Client: What is the target, and where is the binding site?

Consultant: It is a bacterial protein of the Activator of Hsp90 ATPase 1 family, possibly a single domain. The site is mainly a helical stretch near its C-terminus, with neighboring strands and loops.

Client: Here is the target: MKKSVITATLKTDIKKVWEVVTNNNEYEWRSDLSKIDVSADGNSFMEYTKDNFTTEFNITLKKPYERYEFDMTNKNMKGHWIGVFTPVNNGTKIEFTEEVSVNNPLMNLFAGLYIKKQQLVYIADLRKKLDEI

And here is the starting binder, the initial template: LDEIEDLVEHEDKTEEEEELLEELLDLVEMLFKMLQKDNPNPRGIRPLVKKMMKIIKRLIEIRKEKKKKQ

The two are predicted to dock like this:
């Protein structure tokens, strides 16, 4: 099991940050994705990378403007994601935690670096969407 | 590897450290893309991992050199 936490302070108000992060129907800001399919009940979604690799997500907790959690599964890994949102002076502090179990020893060796890369891409994409960079 | 993971968050990296770390993270992403295929080609994976380990070794050397100068 590998765990990685990324924190950032955004200049954007918490309601907007929350809406961008949790709206799975608007995903063009994600540089790594080609498509998101949201289930009819909205409780799960499927992400497709630009290389057409798929990951299934199941929402486990959604506490507006405060906490967002989901499980994720693909052929290589299982994991859990936690997003914590806190209002600060003229902005929002975010703390995103990703925990993964990887089924390949070589992937397991580098999983921490891989997760950190994906977190950096996500935060950069988010800041760009929010017009902060 | 844990030390290299922590280095991503450091604010006082040298230009060399930043370039090496950026390259390393790109290679890790490439490695995972290759391993996601149903039948990964080991001939492409081995040189990639070798290059990644060389970068890791260099990053560790840079950190040791910084500690000695203090």
């Amino acid at each position: 099991m590998k765990k990685s936490v990324i924190t950032a302070t955004l200049k954007t108000d918490i309601k907007k940050v929350w809406e961008v992060v949790t709206n799975n129907n608007e995903y063009e800001w994600r540089s790594d994705l080609s498509k998101i399919d949201v289930s009819a009940d909205g409780n799960s979604f499927m992400e497709y990378t630009k290389d057409n690799f798929t990951t299934e997500f199941n929402i486990t907790l959604k506490k507006p403007y405060e906490r967002y959690e989901f499980d994720m599964t693909n052929k290589n890994m299982k994991g859990h994601w936690i997003g914590v949102f806190t209002p600060v002076n003229n902005g929002t502090k975010i703390e995103f935690t990703e925990e993964v179990s990887v089924n390949n020893p070589l992937m397991n060796l580098f999983a921490g670096l891989y997760i950190k890369k994906q977190q950096l891409v996500y935060i950069a994409d988010l800041r760009k969407k929010l017009d902060e960079i | 590897l844990d030390e290299i993971e922590d280095l991503v968050e450091h604010e006082d990296k040298t230009e060399e450290e930043e370039e090496l770390l950026e390259e390393l993270l790109d290679l890790v992403e490439m490695l995972f893309k290759m391993l996601q295929k149903d039948n990964p080609n080991p001939r492409g994976i081995r040189p990639l991992v070798k290059k990644m380990m060389k970068i890791i070794k260099r990053l560790i050397e840079i950190r040791k050199e910084k500690k000695k100068k203090q």

Consultant: The binder's second helix lies against the target's hydrophobic Leu106, Met107, Phe110, Leu113 and Tyr114, with lysines nearby. All structures and outcomes here are model predictions, untested by experiment.

Client: The first trial makes the swaps L31K and Q36N. Binder Leu31 touches target Leu106 and Phe110, while Gln36 touches target Phe53 and makes a backbone hydrogen bond with Lys75. Is the prediction stronger, weaker or unchanged binding?

Consultant: Much weaker. Asn36 keeps those contacts and adds a hydrogen bond to target Asn76, but Lys31 loses Leu106. A charge on this greasy patch is the likely cost.

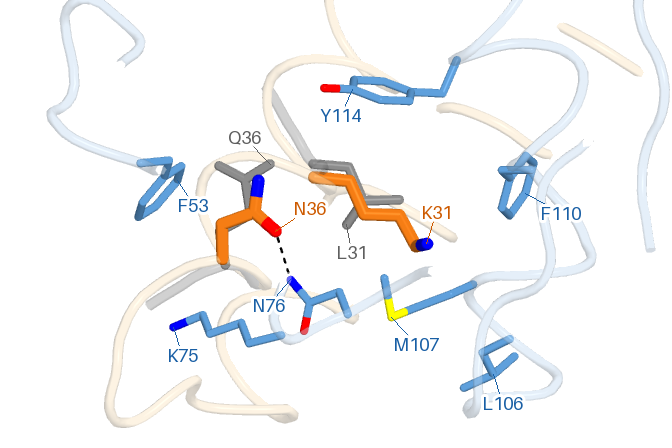
Q36N and L31K near target Phe53, Lys75, Leu106 and Phe110, with old side chains gray, new ones orange and target residues blue. Throughout, dashed lines are the polar contacts of just the one model drawn; the description keeps to bonds found in a majority of the models.

Client: Take F32V with Q36E. Binder Phe32 rests against target Met107, Phe110 and Tyr114, and Gln36 against Phe53 and Lys75. How does this variant bind compared with the template?

Consultant: More weakly, as modelled. Glu36 keeps the glutamine's partners, but Val32 reaches only Tyr114. Valine is probably too small to replace the ring.

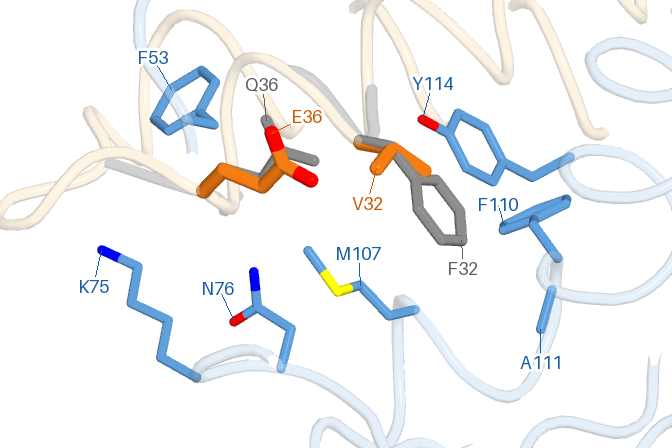
Q36E and F32V beside target Phe53, Lys75, Met107, Phe110 and Tyr114.

Client: Where do E9Y and L25W stand? Binder Glu9 forms a salt bridge with target Lys116, and Leu25 touches target Leu113 and Lys117.

Consultant: Far behind the template in predicted binding. Tyr9 meets Lys116 without a charge pair, Trp25 trades Leu113 for target Leu120, and binder Asp26 loses its bridge to Lys117. Both the lost charge pairs and the bulk may hurt.

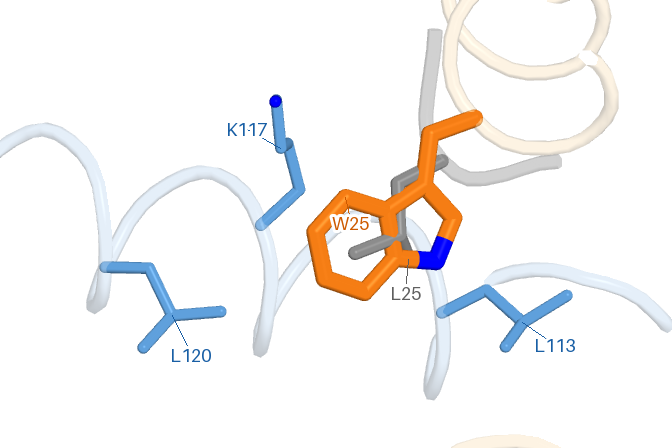
L25W with target Leu113, Lys117 and Leu120.

Client: Now L31D and L35F. Both leucines touch target Leu106; Leu31 also meets Phe110, and Leu35 meets Met107. Stronger, weaker or no change?

Consultant: Weaker, by prediction. Phe35 keeps its partners and adds target Asn104 and a backbone hydrogen bond with Asn76, but Asp31 only grazes the patch. A carboxylate probably suits that oily surface poorly.

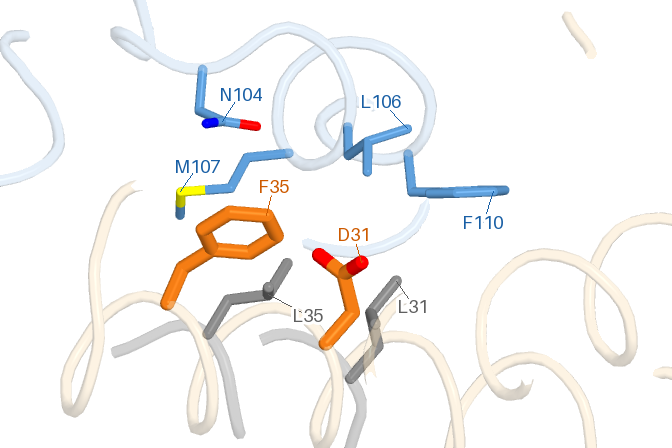
L35F and L31D near target Asn104, Leu106, Met107 and Phe110.

Client: E9V and L25E replace the acid paired with target Lys116 and the leucine against Leu113 and Lys117. How does that compare?

Consultant: It is expected to bind far more weakly. Val9 has no lasting contact. Glu25 bridges to Lys117 but leaves Leu113, and binder Asp26 loses its own bridge. The new charge pair seems merely to replace an existing one, at the expense of hydrophobic cover.

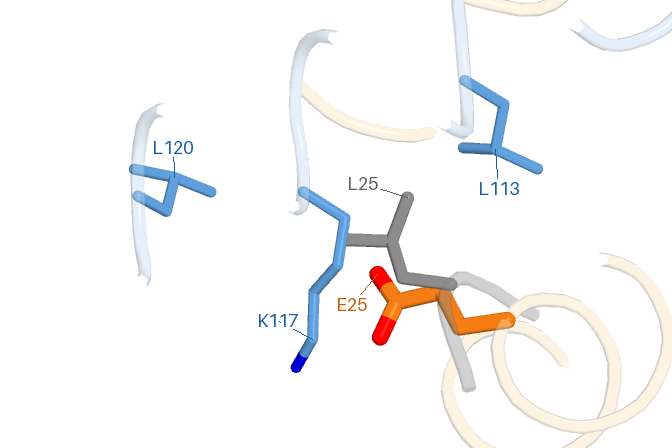
L25E alongside target Leu113, Lys117 and Leu120.

Client: What about L1M and H10D? Binder Leu1 touches target Leu109 and Phe110, and His10, in a loop, has no consistent contact. Ahead, behind or level?

Consultant: Ahead in predicted binding, so this becomes the template. Met1 lies against Phe110 and Leu113, while Asp10 stays off the target. Flexible methionine may fit better, or the added negative charge may suit the lysine-rich site; neither swap is isolated.

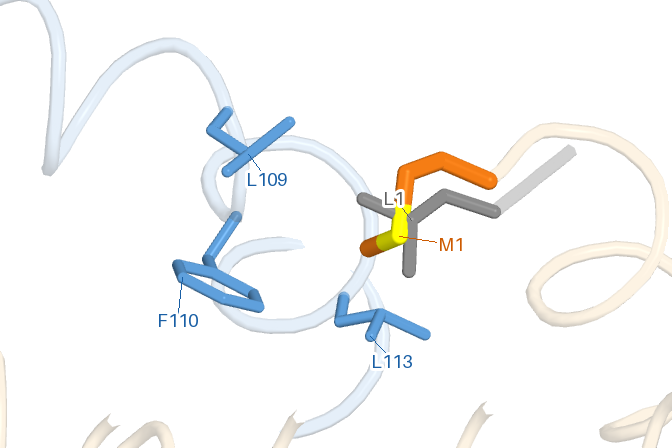
L1M with target Leu109, Phe110 and Leu113.

Client: Next are E9D and Q36M. Binder Glu9 pairs with target Lys116, and Gln36 contacts Phe53 and Lys75. Stronger, weaker or unchanged?

Consultant: Predicted stronger, and both swaps join the template. Asp9 preserves the salt bridge. Met36 keeps the earlier contacts and adds target Asn76, while binder Phe32 gains target Met77 and Ala111. Closer packing here could explain the gain, though the swaps share the credit.

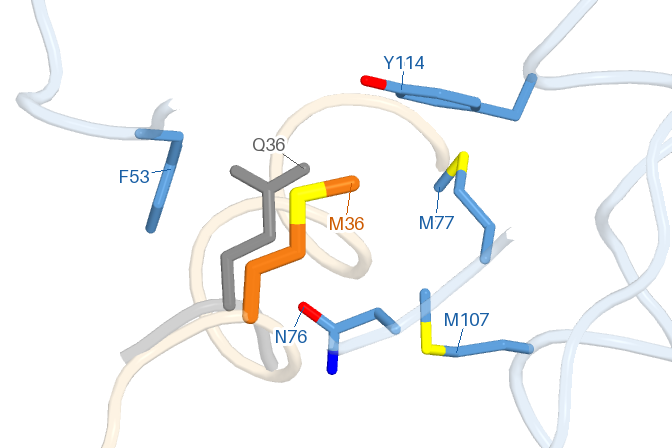
Q36M among target Phe53, Asn76, Met77, Met107 and Tyr114.

Client: Consider E29A and M53F. Binder Glu29 touches target Lys117 and hydrogen-bonds to Gln118; binder Met53, in the third helix, touches Phe110. How does this variant bind?

Consultant: About like the template, as computed, so the template stays. Ala29 loses the hydrogen bond, and binder Phe53 adds target Leu109. Either both changes matter little or they cancel.

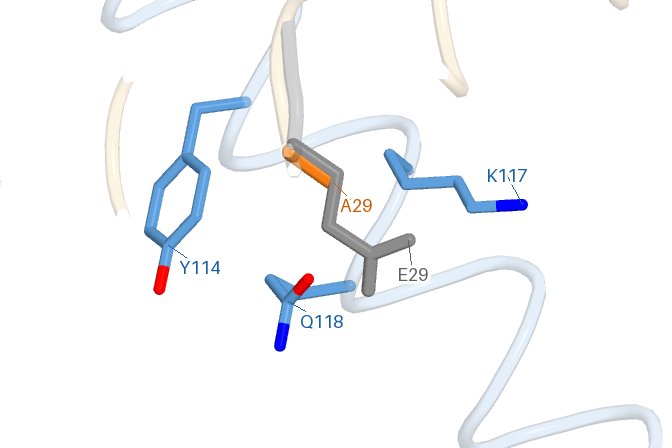
E29A near target Tyr114, Lys117 and Gln118.

Client: Where do E5L and E11P land? Binder Glu5 now bridges to target Lys2 and touches Gly112 and Leu113. Glu11 has no regular partner.

Consultant: Roughly level in the prediction, and not adopted. Leu5 gives up the bridge but adds Lys116, and Pro11 stays clear of the target. Extra packing may offset the lost charge pair.

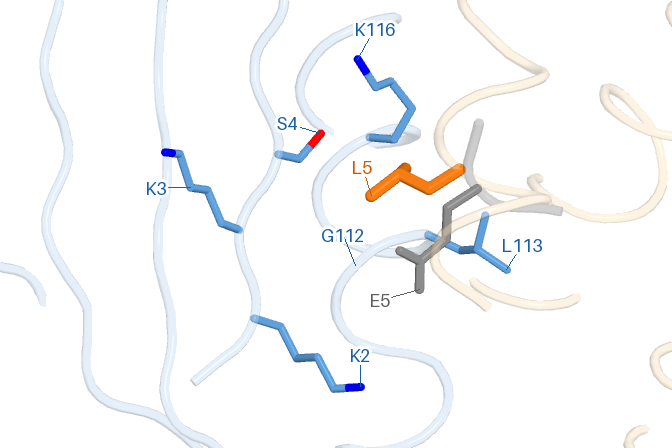
E5L with target Lys2, Gly112, Leu113 and Lys116.

Client: E5M replaces that same glutamate, and K37R replaces a loop lysine that just brushes target Phe53 and Lys75. Stronger, weaker or no change?

Consultant: No real change is predicted, and neither is kept. Met5 makes the contacts Leu5 does, and Arg37 remains peripheral. The bridges to target Lys2 look dispensable, since binder Asp2 also loses its bridge in both variants.

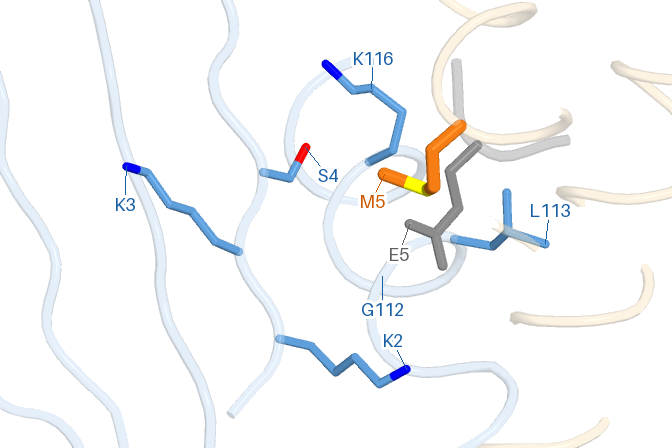
E5M with target Lys2, Gly112, Leu113 and Lys116.

Client: Take M1I and L31F. Binder Met1 touches target Phe110 and Leu113, and Leu31 touches Leu106 and Phe110. How does the binding compare?

Consultant: It is modelled as weaker. Ile1 adds Leu109 and Phe31 adds Met107, but binder Leu35 and Val49 both lose target Leu106. The larger ring may push its neighbors away, so being hydrophobic may not suffice at position 31.

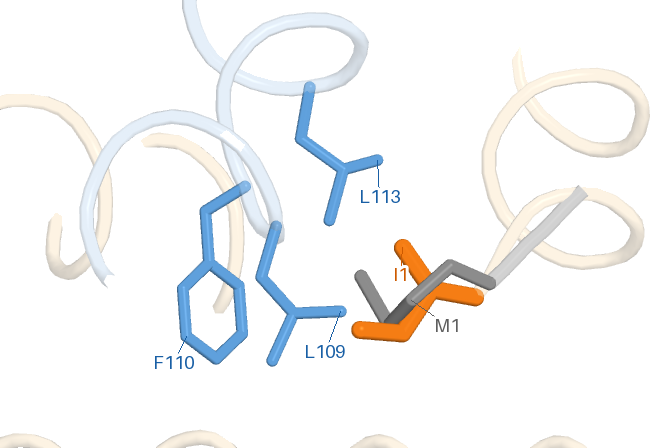
M1I against target Leu109, Phe110 and Leu113.

Client: M1A and L35H change the methionine on target Phe110 and Leu113, and the leucine on Leu106 and Met107. Where does that stand?

Consultant: Far behind, in predicted binding. Ala1 only skims Leu109, and His35 meets Asn104 and Met107 but leaves Leu106. Hydrophobic cover shrinks in two places, and either could be responsible.

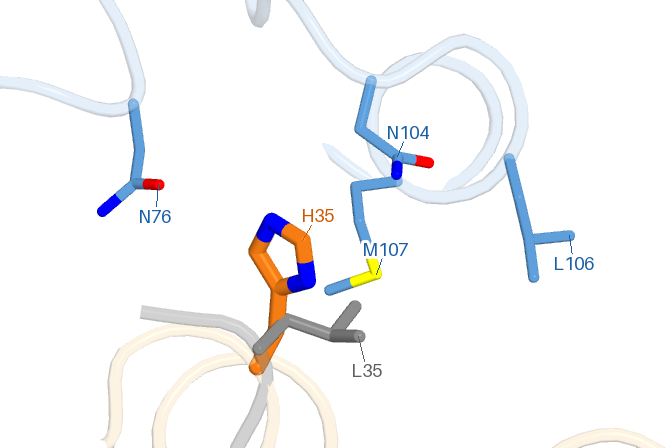
L35H near target Asn76, Asn104, Leu106 and Met107.

Client: Now F32M and L35W. Binder Phe32 touches target Met77, Met107, Phe110, Ala111 and Tyr114, while Leu35 touches Leu106 and Met107. Stronger, weaker or unchanged?

Consultant: Predicted weaker. Met32 retains only Met107 and Tyr114. Trp35 reaches target Asn76, Val102 and Asn104 but loses Leu106. These outlying contacts apparently cannot repay the losses at the center.

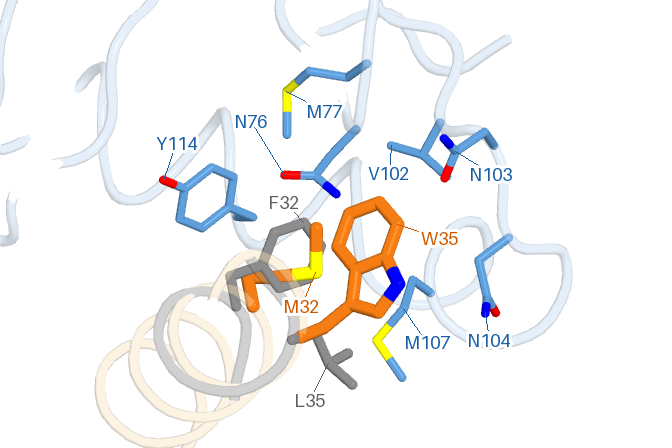
F32M and L35W among target Asn76, Met77, Val102, Met107 and Tyr114.

Client: In the binder's first helix, Ile4 touches target Leu113 and Val8 touches Lys116. How does binding compare with I4V and V8H?

Consultant: It is expected to weaken. Val4 keeps Leu113 and His8 adds Leu120, but binder Asp9 loses its bridge to Lys116, and Met1 and Glu5 slip off Leu113. Histidine's bulk may unseat this helix.

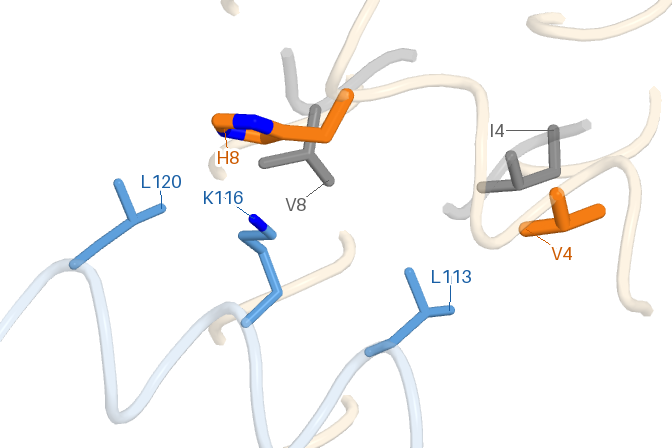
V8H and I4V beside target Leu113, Lys116 and Leu120.

Client: Where do V28A and M36R fall? Binder Val28 touches target Phe110, Leu113 and Tyr114; Met36 contacts Phe53, Asn76 and Lys75.

Consultant: About level, as predicted, so the template stands. Ala28 keeps only Leu113. Arg36 drops Asn76 but gains a salt bridge to target Asp51 and a hydrogen bond to Tyr114, which may compensate for the lost packing.

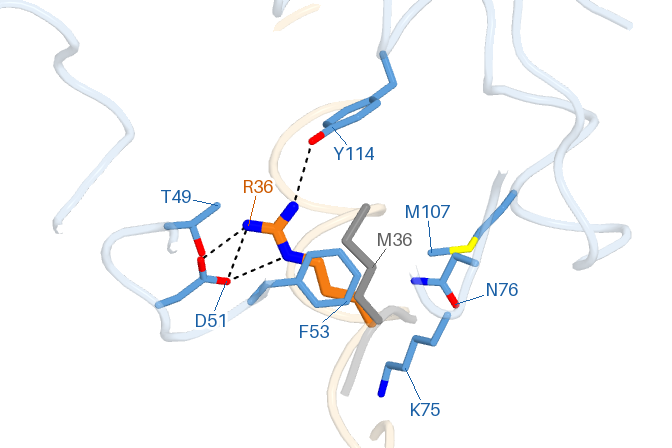
M36R with target Asp51, Phe53, Lys75 and Tyr114.

Client: E29Q and F32Y alter the glutamate on target Lys117 and Gln118, and the ring nestled among Met107, Phe110 and Tyr114. Stronger, weaker or no change?

Consultant: Essentially no predicted change, and neither carries forward. Gln29 keeps both partners. Tyr32 loses Met77 and Ala111 but holds the others and hydrogen-bonds to the Met107 backbone. Retaining an aromatic ring probably preserves the fit.

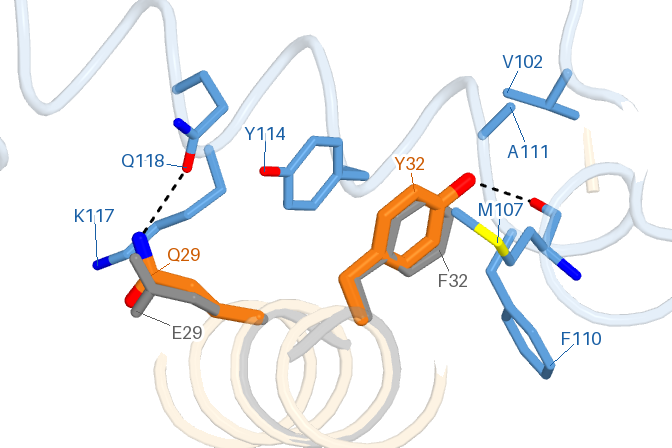
F32Y and E29Q near target Met107, Phe110, Tyr114, Lys117 and Gln118.

Client: L25I and F32L replace the leucine on target Leu113 and Lys117, and that same ring. How does this variant bind?

Consultant: Far more weakly, by prediction. Ile25 keeps its partners, though binder Asp26 loses its bridge to Lys117. Leu32 holds only Met107 and Tyr114. Like valine and methionine, it misses Phe110, a plausible cause, although isoleucine's branching may also disturb the helix.

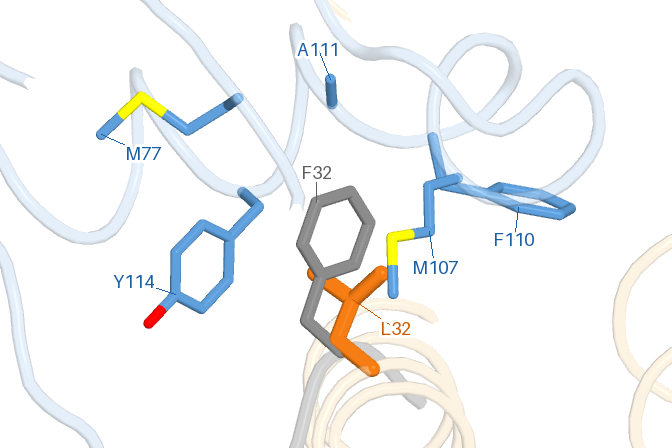
F32L among target Met77, Met107, Phe110, Ala111 and Tyr114.

Client: Which design is best overall?

Consultant: The template carrying L1M, E9D, H10D and Q36M. It is predicted to bind far better than the start, with a confidently modelled interface.

Its sequence is: MDEIEDLVDDEDKTEEEEELLEELLDLVEMLFKMLMKDNPNPRGIRPLVKKMMKIIKRLIEIRKEKKKKQ

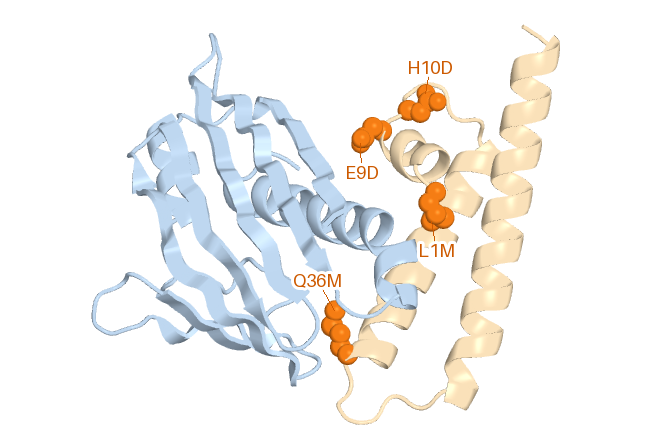
The whole final complex, with the target pale blue, the binder pale orange and side chains that differ from the start as orange spheres.

Client: So what does this target want from a binder?

Consultant: The predictions favor a closely fitted hydrophobic face, though paired swaps leave each position's role an inference. That means an aromatic ring at binder position 32 against target Met107, Phe110 and Tyr114, leucines at 31 and 35 covering Leu106, and leucine at 25 against Leu113. Around these, they favor methionines at 1 and 36, a compact side chain at 8, and acids at 9 and 26 facing target Lys116 and Lys117. Binder positions 5, 29 and 37 appear tolerant.

They disfavor charges or bulky rings in place of those leucines, even isoleucine at 25, nonaromatic residues at 32, and trading central packing for contacts at the rim.